Q: The target is ribosome-binding factor A, from the Terrabacteria group.

Target sequence: MGFKQERMENAIHREVGRILFEEVKDERLRFVTITTVRLTTDLSLATIYYRVIGSDEQISSTKENLLEAKGFIRKMLSNVLKVKRVPDLIFKYDESIEYGERIDKIIEDINEKK

Starting minibinder: SLEKKVLREYLFHGIYFAMIVYNYKKAGNVDEKEIRKHLKKWKGWMKEFLEKEGASPSEVDKIGKAFYDLLMKLSAEEILKLIMKMMEAHAKLN

Predicted starting complex, target first:
């Protein structure tokens, strides 16, 4: 089926986005957007894919900032999700957006050789 | 008031969606199919909020479409400026 998994993924997506925007004191995390959440079928682990609006320096520092905030984020999720056990969280930078950019760049390079 | 709650929620979800579009445009890959999936999530979250507050969700689809059409016309830089203005407005509703 998967409705329970899908609904929990959607809830985590919405709530982590809100927590990062409204609850975390680190203003740099307000520019983090959650693009996708993948929850394991046993609901024990959520992989949270993100993007960052900012300089390369801000993007590179965001991984550590999210790790430092992970405990707070899990605590806030436990209050909102009303579940017995909040999944463990892994944050991953969403590289899928840049996949298309690499293809566009290859095409552009080919046209420039003309 | 309910009006302030509704506007604040529209701004939150709108800012979030605008940030998604900004990321695609900044990367030079405007994947409209994926962006429309994000729009669908935004509308669903907004409709759920309105229903919980006892307000009508009837305008969500129209507002979402209008906002999508606007963002698709704007450059990444214009979207960032819009995000900053929306964040300012969101903060004033607190």
């Amino acid at each position: 089926m998967g409705f329970k998994q899908e609904r929990m993924e959607n809830a985590i997506h919405r709530e982590v986005g809100r927590i990062l925007f409204e609850e975390v004191k680190d203003e740099r995390l307000r520019f983090v957007t959650i693009t996708t959440v993948r929850l394991t079928t046993d609901l024990s682990l959520a992989t949270i894919y993100y993007r960052v609006i900012g300089s390369d320096e801000q993007i590179s520092s965001t991984k550590e900032n999210l790790l430092e905030a992970k405990g707070f984020i899990r605590k806030m999720l436990s209050n909102v999700l009303k579940v017995k056990r909040v999944p463990d969280l892994i944050f991953k930078y969403d590289e899928s957006i840049e996949y298309g950019e690499r293809i566009d760049k290859i095409i552009e390079d080919i046209n420039e050789k003309k | 008031s309910l009006e302030k709650k509704v506007l604040r929620e529209y701004l939150f979800h709108g800012i979030y969606f605008a940030m998604i579009v900004y990321n695609y445009k900044k990367a030079g890959n405007v994947d409209e199919k994926e962006i429309r999936k994000h729009l669908k999530k935004w509308k669903g979250w907004m409709k759920e909020f309105l229903e919980k507050e006892g307000a009508s969700p009837s305008e969500v689809d129209k507002i979402g479409k209008a906002f999508y059409d606007l963002l698709m016309k704007l450059s990444a830089e214009e979207i960032l400026k819009l995000i900053m203005k929306m964040m300012e407005a969101h903060a004033k509703l607190n």

A: All structures and binding outcomes here are computed predictions that only experiments could confirm.

Q: What happens on changing the binder's Tyr24 to His, His38 to Gln and Trp45 to Phe?

A: This mutant is predicted to bind far worse. Tyr24 lay against target Ile97, His38 against target Thr35, and Trp45 across target Asn10, His13 and Arg14. None of the replacements holds a steady contact and the binder shifts, but the blame cannot be divided among them.

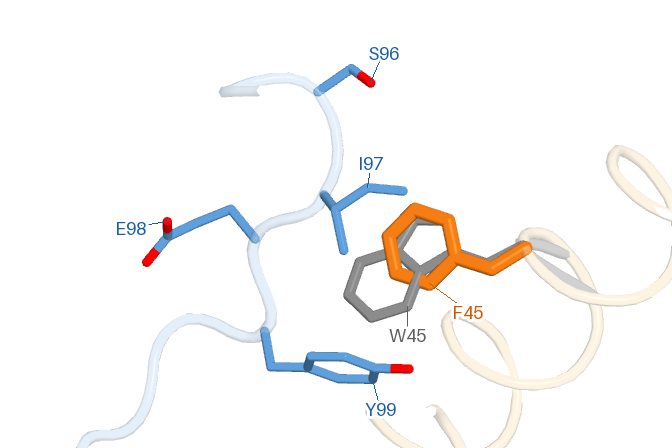
Trp45 to Phe, with the old binder overlaid on the new pose, the old side chain gray, the new orange, and target Ser96 through Tyr99 blue. These views use one predicted model apiece and draw its polar contacts as dashes; a bond that most other predictions lack is treated as absent in the text.

Q: And Glu9 to Asp with Asn23 to Ser, both in helix 1?

A: The pair is predicted to bind far worse, with no reliable placement on the target. Glu9 formed a salt bridge with target Arg18, and Asn23 rested on target Arg51. Shorter side chains may fall short of either partner.

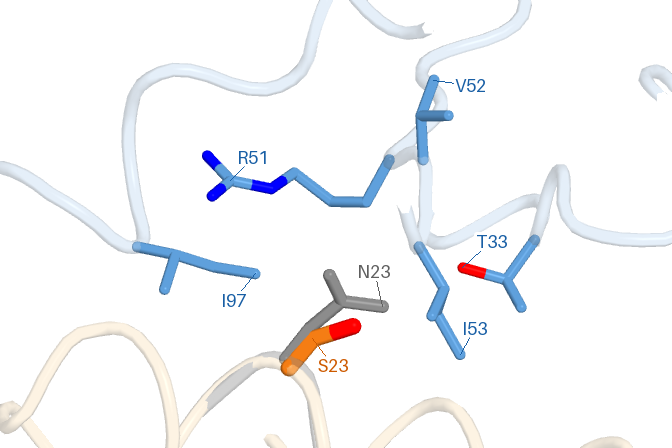
Asn23 to Ser, overlaid on the earlier pose, with target Arg51, Val52 and Ile53.

Q: What about Trp45 to Asn alone, in helix 2?

A: It is predicted to bind far worse, and the binding position becomes uncertain. Tryptophan hydrogen-bonded to target Asn10 while covering His13 and Arg14 on the same helix. Asparagine can form hydrogen bonds but probably cannot replace that broad ring.

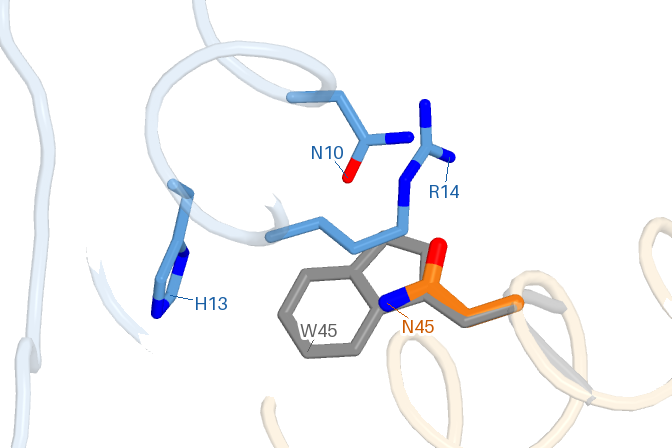
Trp45 to Asn, overlaid on the earlier pose, with target Asn10, His13 and Arg14.

Q: How do Asn29 to Asp, in a loop, and Ile83 to Phe, in helix 4, fare?

A: The mutant is predicted to bind worse. Position 29 loses its hydrogen bond to the backbone of target Ile97. Phe83 settles against target Phe31 and Ile53, while binder Met84 leaves Phe31. These losses may outweigh the gains, which include a hydrogen bond from binder Asn23 to target Arg51.

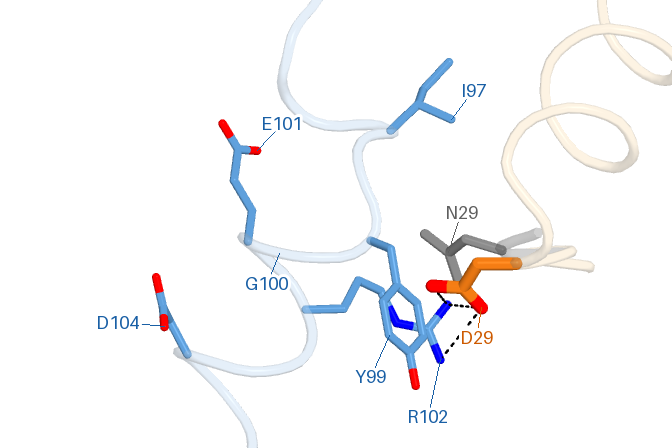
Asn29 to Asp, with target residues including Ile97 and Tyr99.

Q: What of Glu9 to Gln, Tyr22 to Phe and Tyr24 to Trp?

A: Far worse binding is predicted, with no dependable pose. The changes remove the charge that paired with target Arg18 and alter the rings that met target Ile53 and Ile97. Any of them could be responsible.

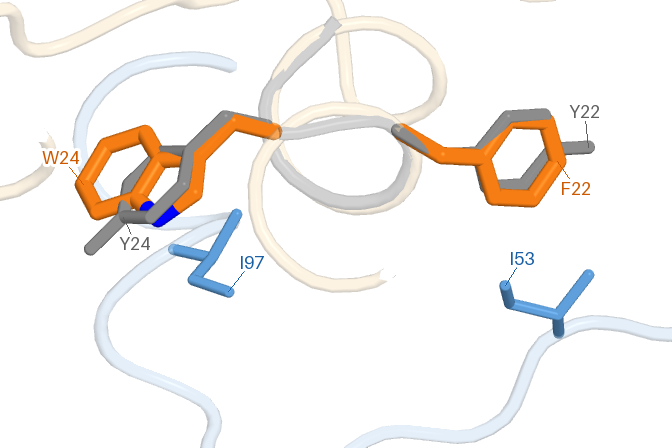
Tyr22 to Phe and Tyr24 to Trp, overlaid on the earlier pose, with target Ile53 and Ile97.

Q: And Lys41 to Met, in helix 2, with Ser75 to Asp, in a loop?

A: This one is predicted to bind better and becomes the working design. Lys41 only grazed target Asn10 and His13, whereas methionine lies against that histidine. Position 75 has no lasting target contact either way, and the pair does not reveal which change helps.

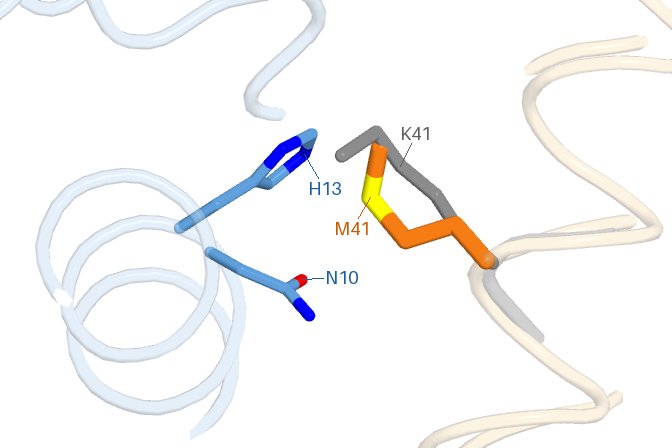
Lys41 to Met, with target Asn10 and His13.

Q: What does Tyr16 to Gln do in helix 1?

A: The mutant is predicted to bind far better, so Gln16 is kept. Tyrosine hydrogen-bonded to target His13 and the backbone of target Ile34, while glutamine merely brushes the surface. Binder Asn23 gains a hydrogen bond to target Arg51, but the contacts do not explain so large a gain. Perhaps a slimmer side chain lets the helix seat more comfortably.

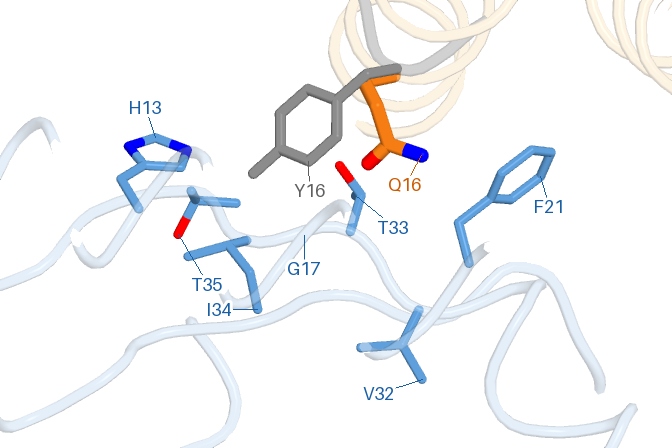
Tyr16 to Gln, with target His13, Gly17, Phe21 and Val32 through Thr35.

Q: How about Asn23 to His, Trp42 to Glu and Phe67 to Leu?

A: Better binding is predicted, and all three join the working design. His23 gives up the hydrogen bond to target Arg51, but its ring spreads across the target's Arg51, Val52 and Ile53. That may help, though positions 42 and 67, in helices 2 and 3, could contribute without steady target contacts.

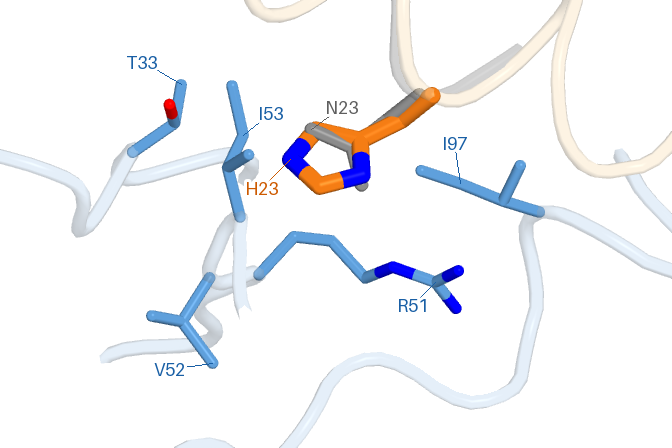
Asn23 to His, with target Arg51, Val52 and Ile53.

Q: And Ile20 to Arg with Ala27 to Leu, in helix 1?

A: The pair is predicted to bind worse. Ile20 covered target Thr33 and Thr35; arginine keeps only Thr35, adding a hydrogen bond to its backbone. Position 27 trades target Glu98 for Ile97. The extra bulk may disturb the fit, since binder Asn29, His38 and Leu80 all lose contacts.

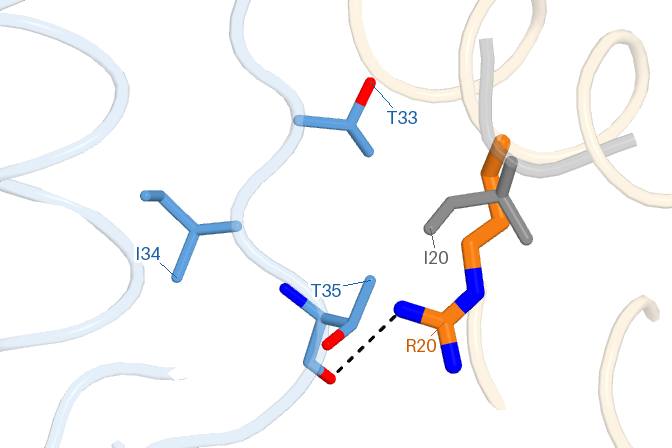
Ile20 to Arg, with target Thr33, Ile34 and Thr35.

Q: What follows from changing Met41 to Lys again?

A: It is predicted to bind about the same, and Met41 stays. Contact with target His13 loosens, so that packing seems to matter little in the working design.

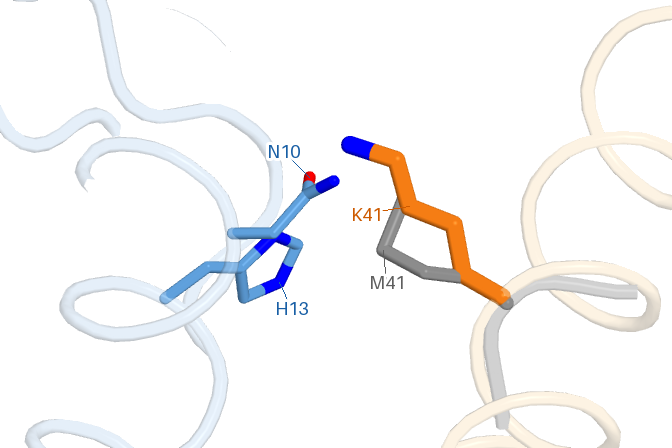
Met41 to Lys, with target Asn10 and His13.

Q: What about Ile15 to Met and Tyr22 to Val, in helix 1?

A: This mutant is predicted to bind worse. Met15 still meets target Phe21, but Val22 hardly reaches target Ile53, and binder Met19 comes away from target Phe31. Thinner hydrophobic packing is a plausible cause.

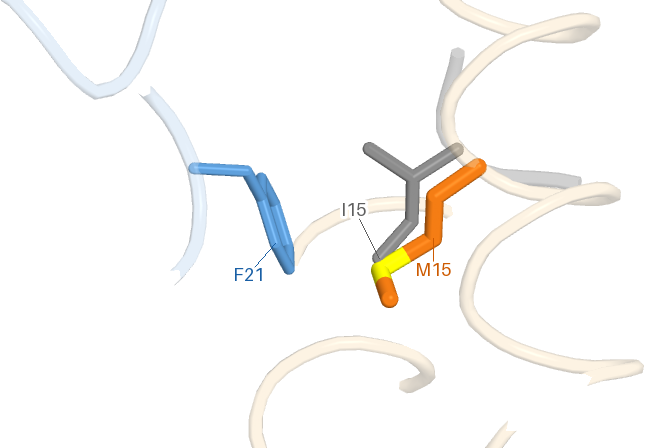
Ile15 to Met, with target Phe21.

Q: And Tyr22 to Arg by itself?

A: Predicted binding is far worse, and no convincing pose emerges. The tyrosine ring rested on target Ile53, a nonpolar side chain that probably makes a poor partner for flexible, charged arginine.

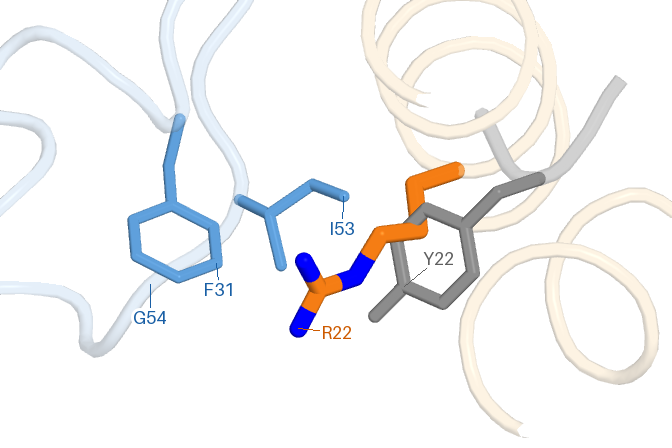
Tyr22 to Arg, overlaid on the earlier pose, with target Phe31, Ile53 and Gly54.

Q: How does His38 to Gln fare alone, in helix 2?

A: It is predicted to bind about as well and is not adopted. Contact with target Thr35 fades at little apparent cost, suggesting that the first mutant suffered mainly from its other changes.

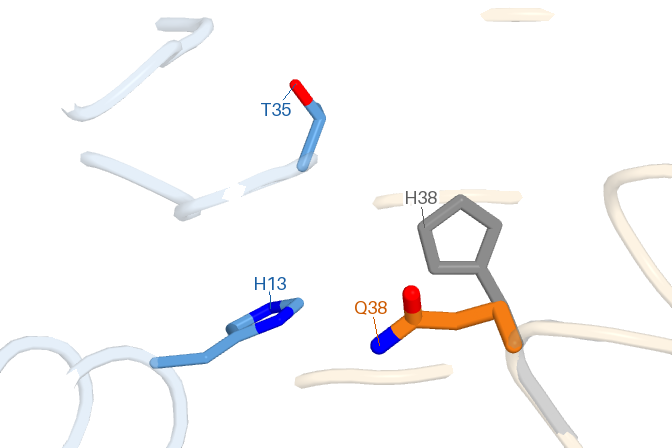
His38 to Gln, with target His13 and Thr35.

Q: What of Phe12 to Asp, in helix 1, with Glu48 to Asp, in helix 2?

A: The pair is predicted to bind worse. Phe12 covered target Gly17, Arg18 and Phe21. Asp12 keeps the Phe21 contact and forms a salt bridge with target Arg14, but sits near the like charge of target Glu22. Shortening position 48 breaks its own bridge to Arg14, so either change could hurt.

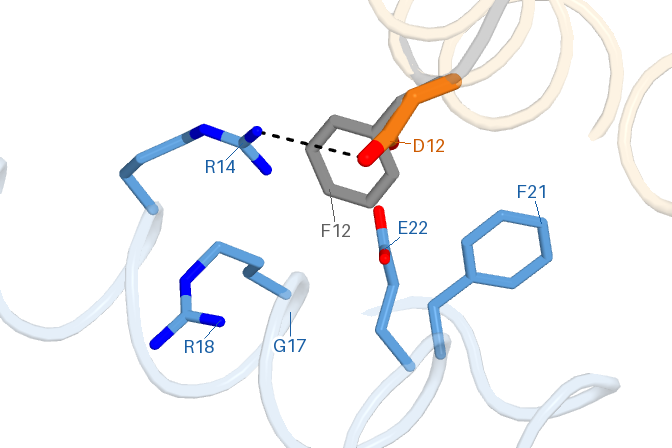
Phe12 to Asp, with target Arg14, Gly17, Arg18, Phe21 and Glu22.

Q: And Met41 to Arg?

A: Predicted binding is essentially unchanged, so methionine remains. Arginine also leans on target His13, and the position appears to accept long side chains, neutral or positive.

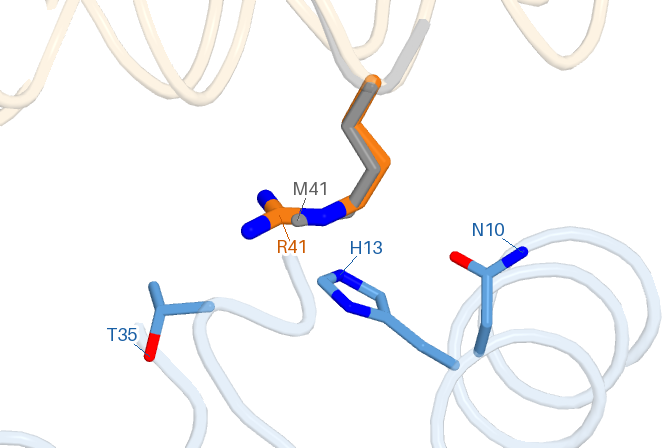
Met41 to Arg, with target Asn10, His13 and Thr35.

Q: What does Glu34 to Ile do in helix 2?

A: The mutant is predicted to bind about the same and is set aside. Neither side chain steadily touches the target, which may explain why, although binder Ala27 picks up contact with target Ile97.

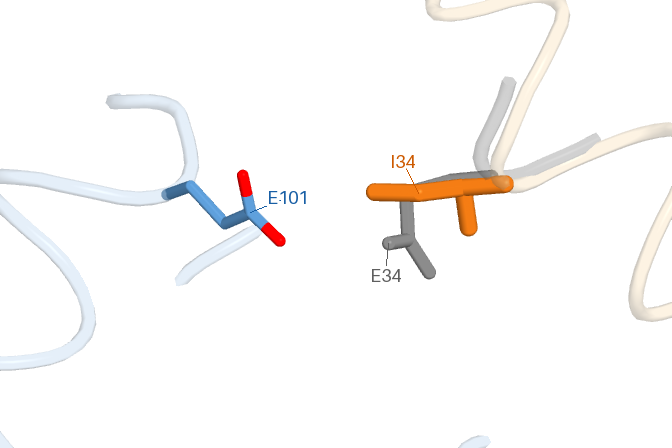
Glu34 to Ile, with target Glu101.

Q: Which design comes out best overall?

A: The working design carrying Tyr16 to Gln, Asn23 to His, Lys41 to Met, Trp42 to Glu, Phe67 to Leu and Ser75 to Asp. It is predicted to bind far better than the start, with a confidently modelled interface.

Final sequence: SLEKKVLREYLFHGIQFAMIVYHYKKAGNVDEKEIRKHLKMEKGWMKEFLEKEGASPSEVDKIGKALYDLLMKLDAEEILKLIMKMMEAHAKLN

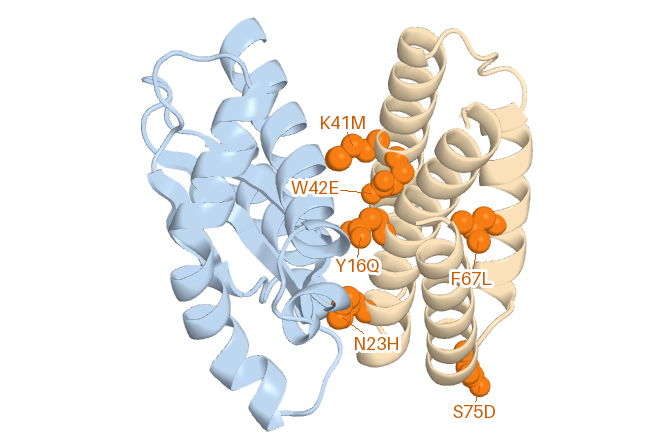
The final complex, with the target pale blue, the binder pale orange and the changed side chains as orange spheres.

Q: What does this target want from a binder?

A: The predictions favor nonpolar cover for target Phe21, Phe31 and Ile53, supplied by binder Phe12, Ile15, Met19 and Tyr22 in helix 1 and Leu80, Met84 and Met87 in helix 4. Single changes give the clearest preferences: glutamine over tyrosine at binder position 16, tyrosine over arginine at 22, and tryptophan over asparagine at 45.

Combined changes point more tentatively to binder Ile20 and His23 against the target's strands, Tyr24 and Asn29 at target Ile97, and Glu48 reaching target Arg14. Binder positions 34, 38 and 41 tolerate the substitutions tried alone. The predictions discourage replacing the binder's rings at 12, 22 and 45 with small or charged side chains, or enlarging 20 and 27 together, and they do not always reward more contacts.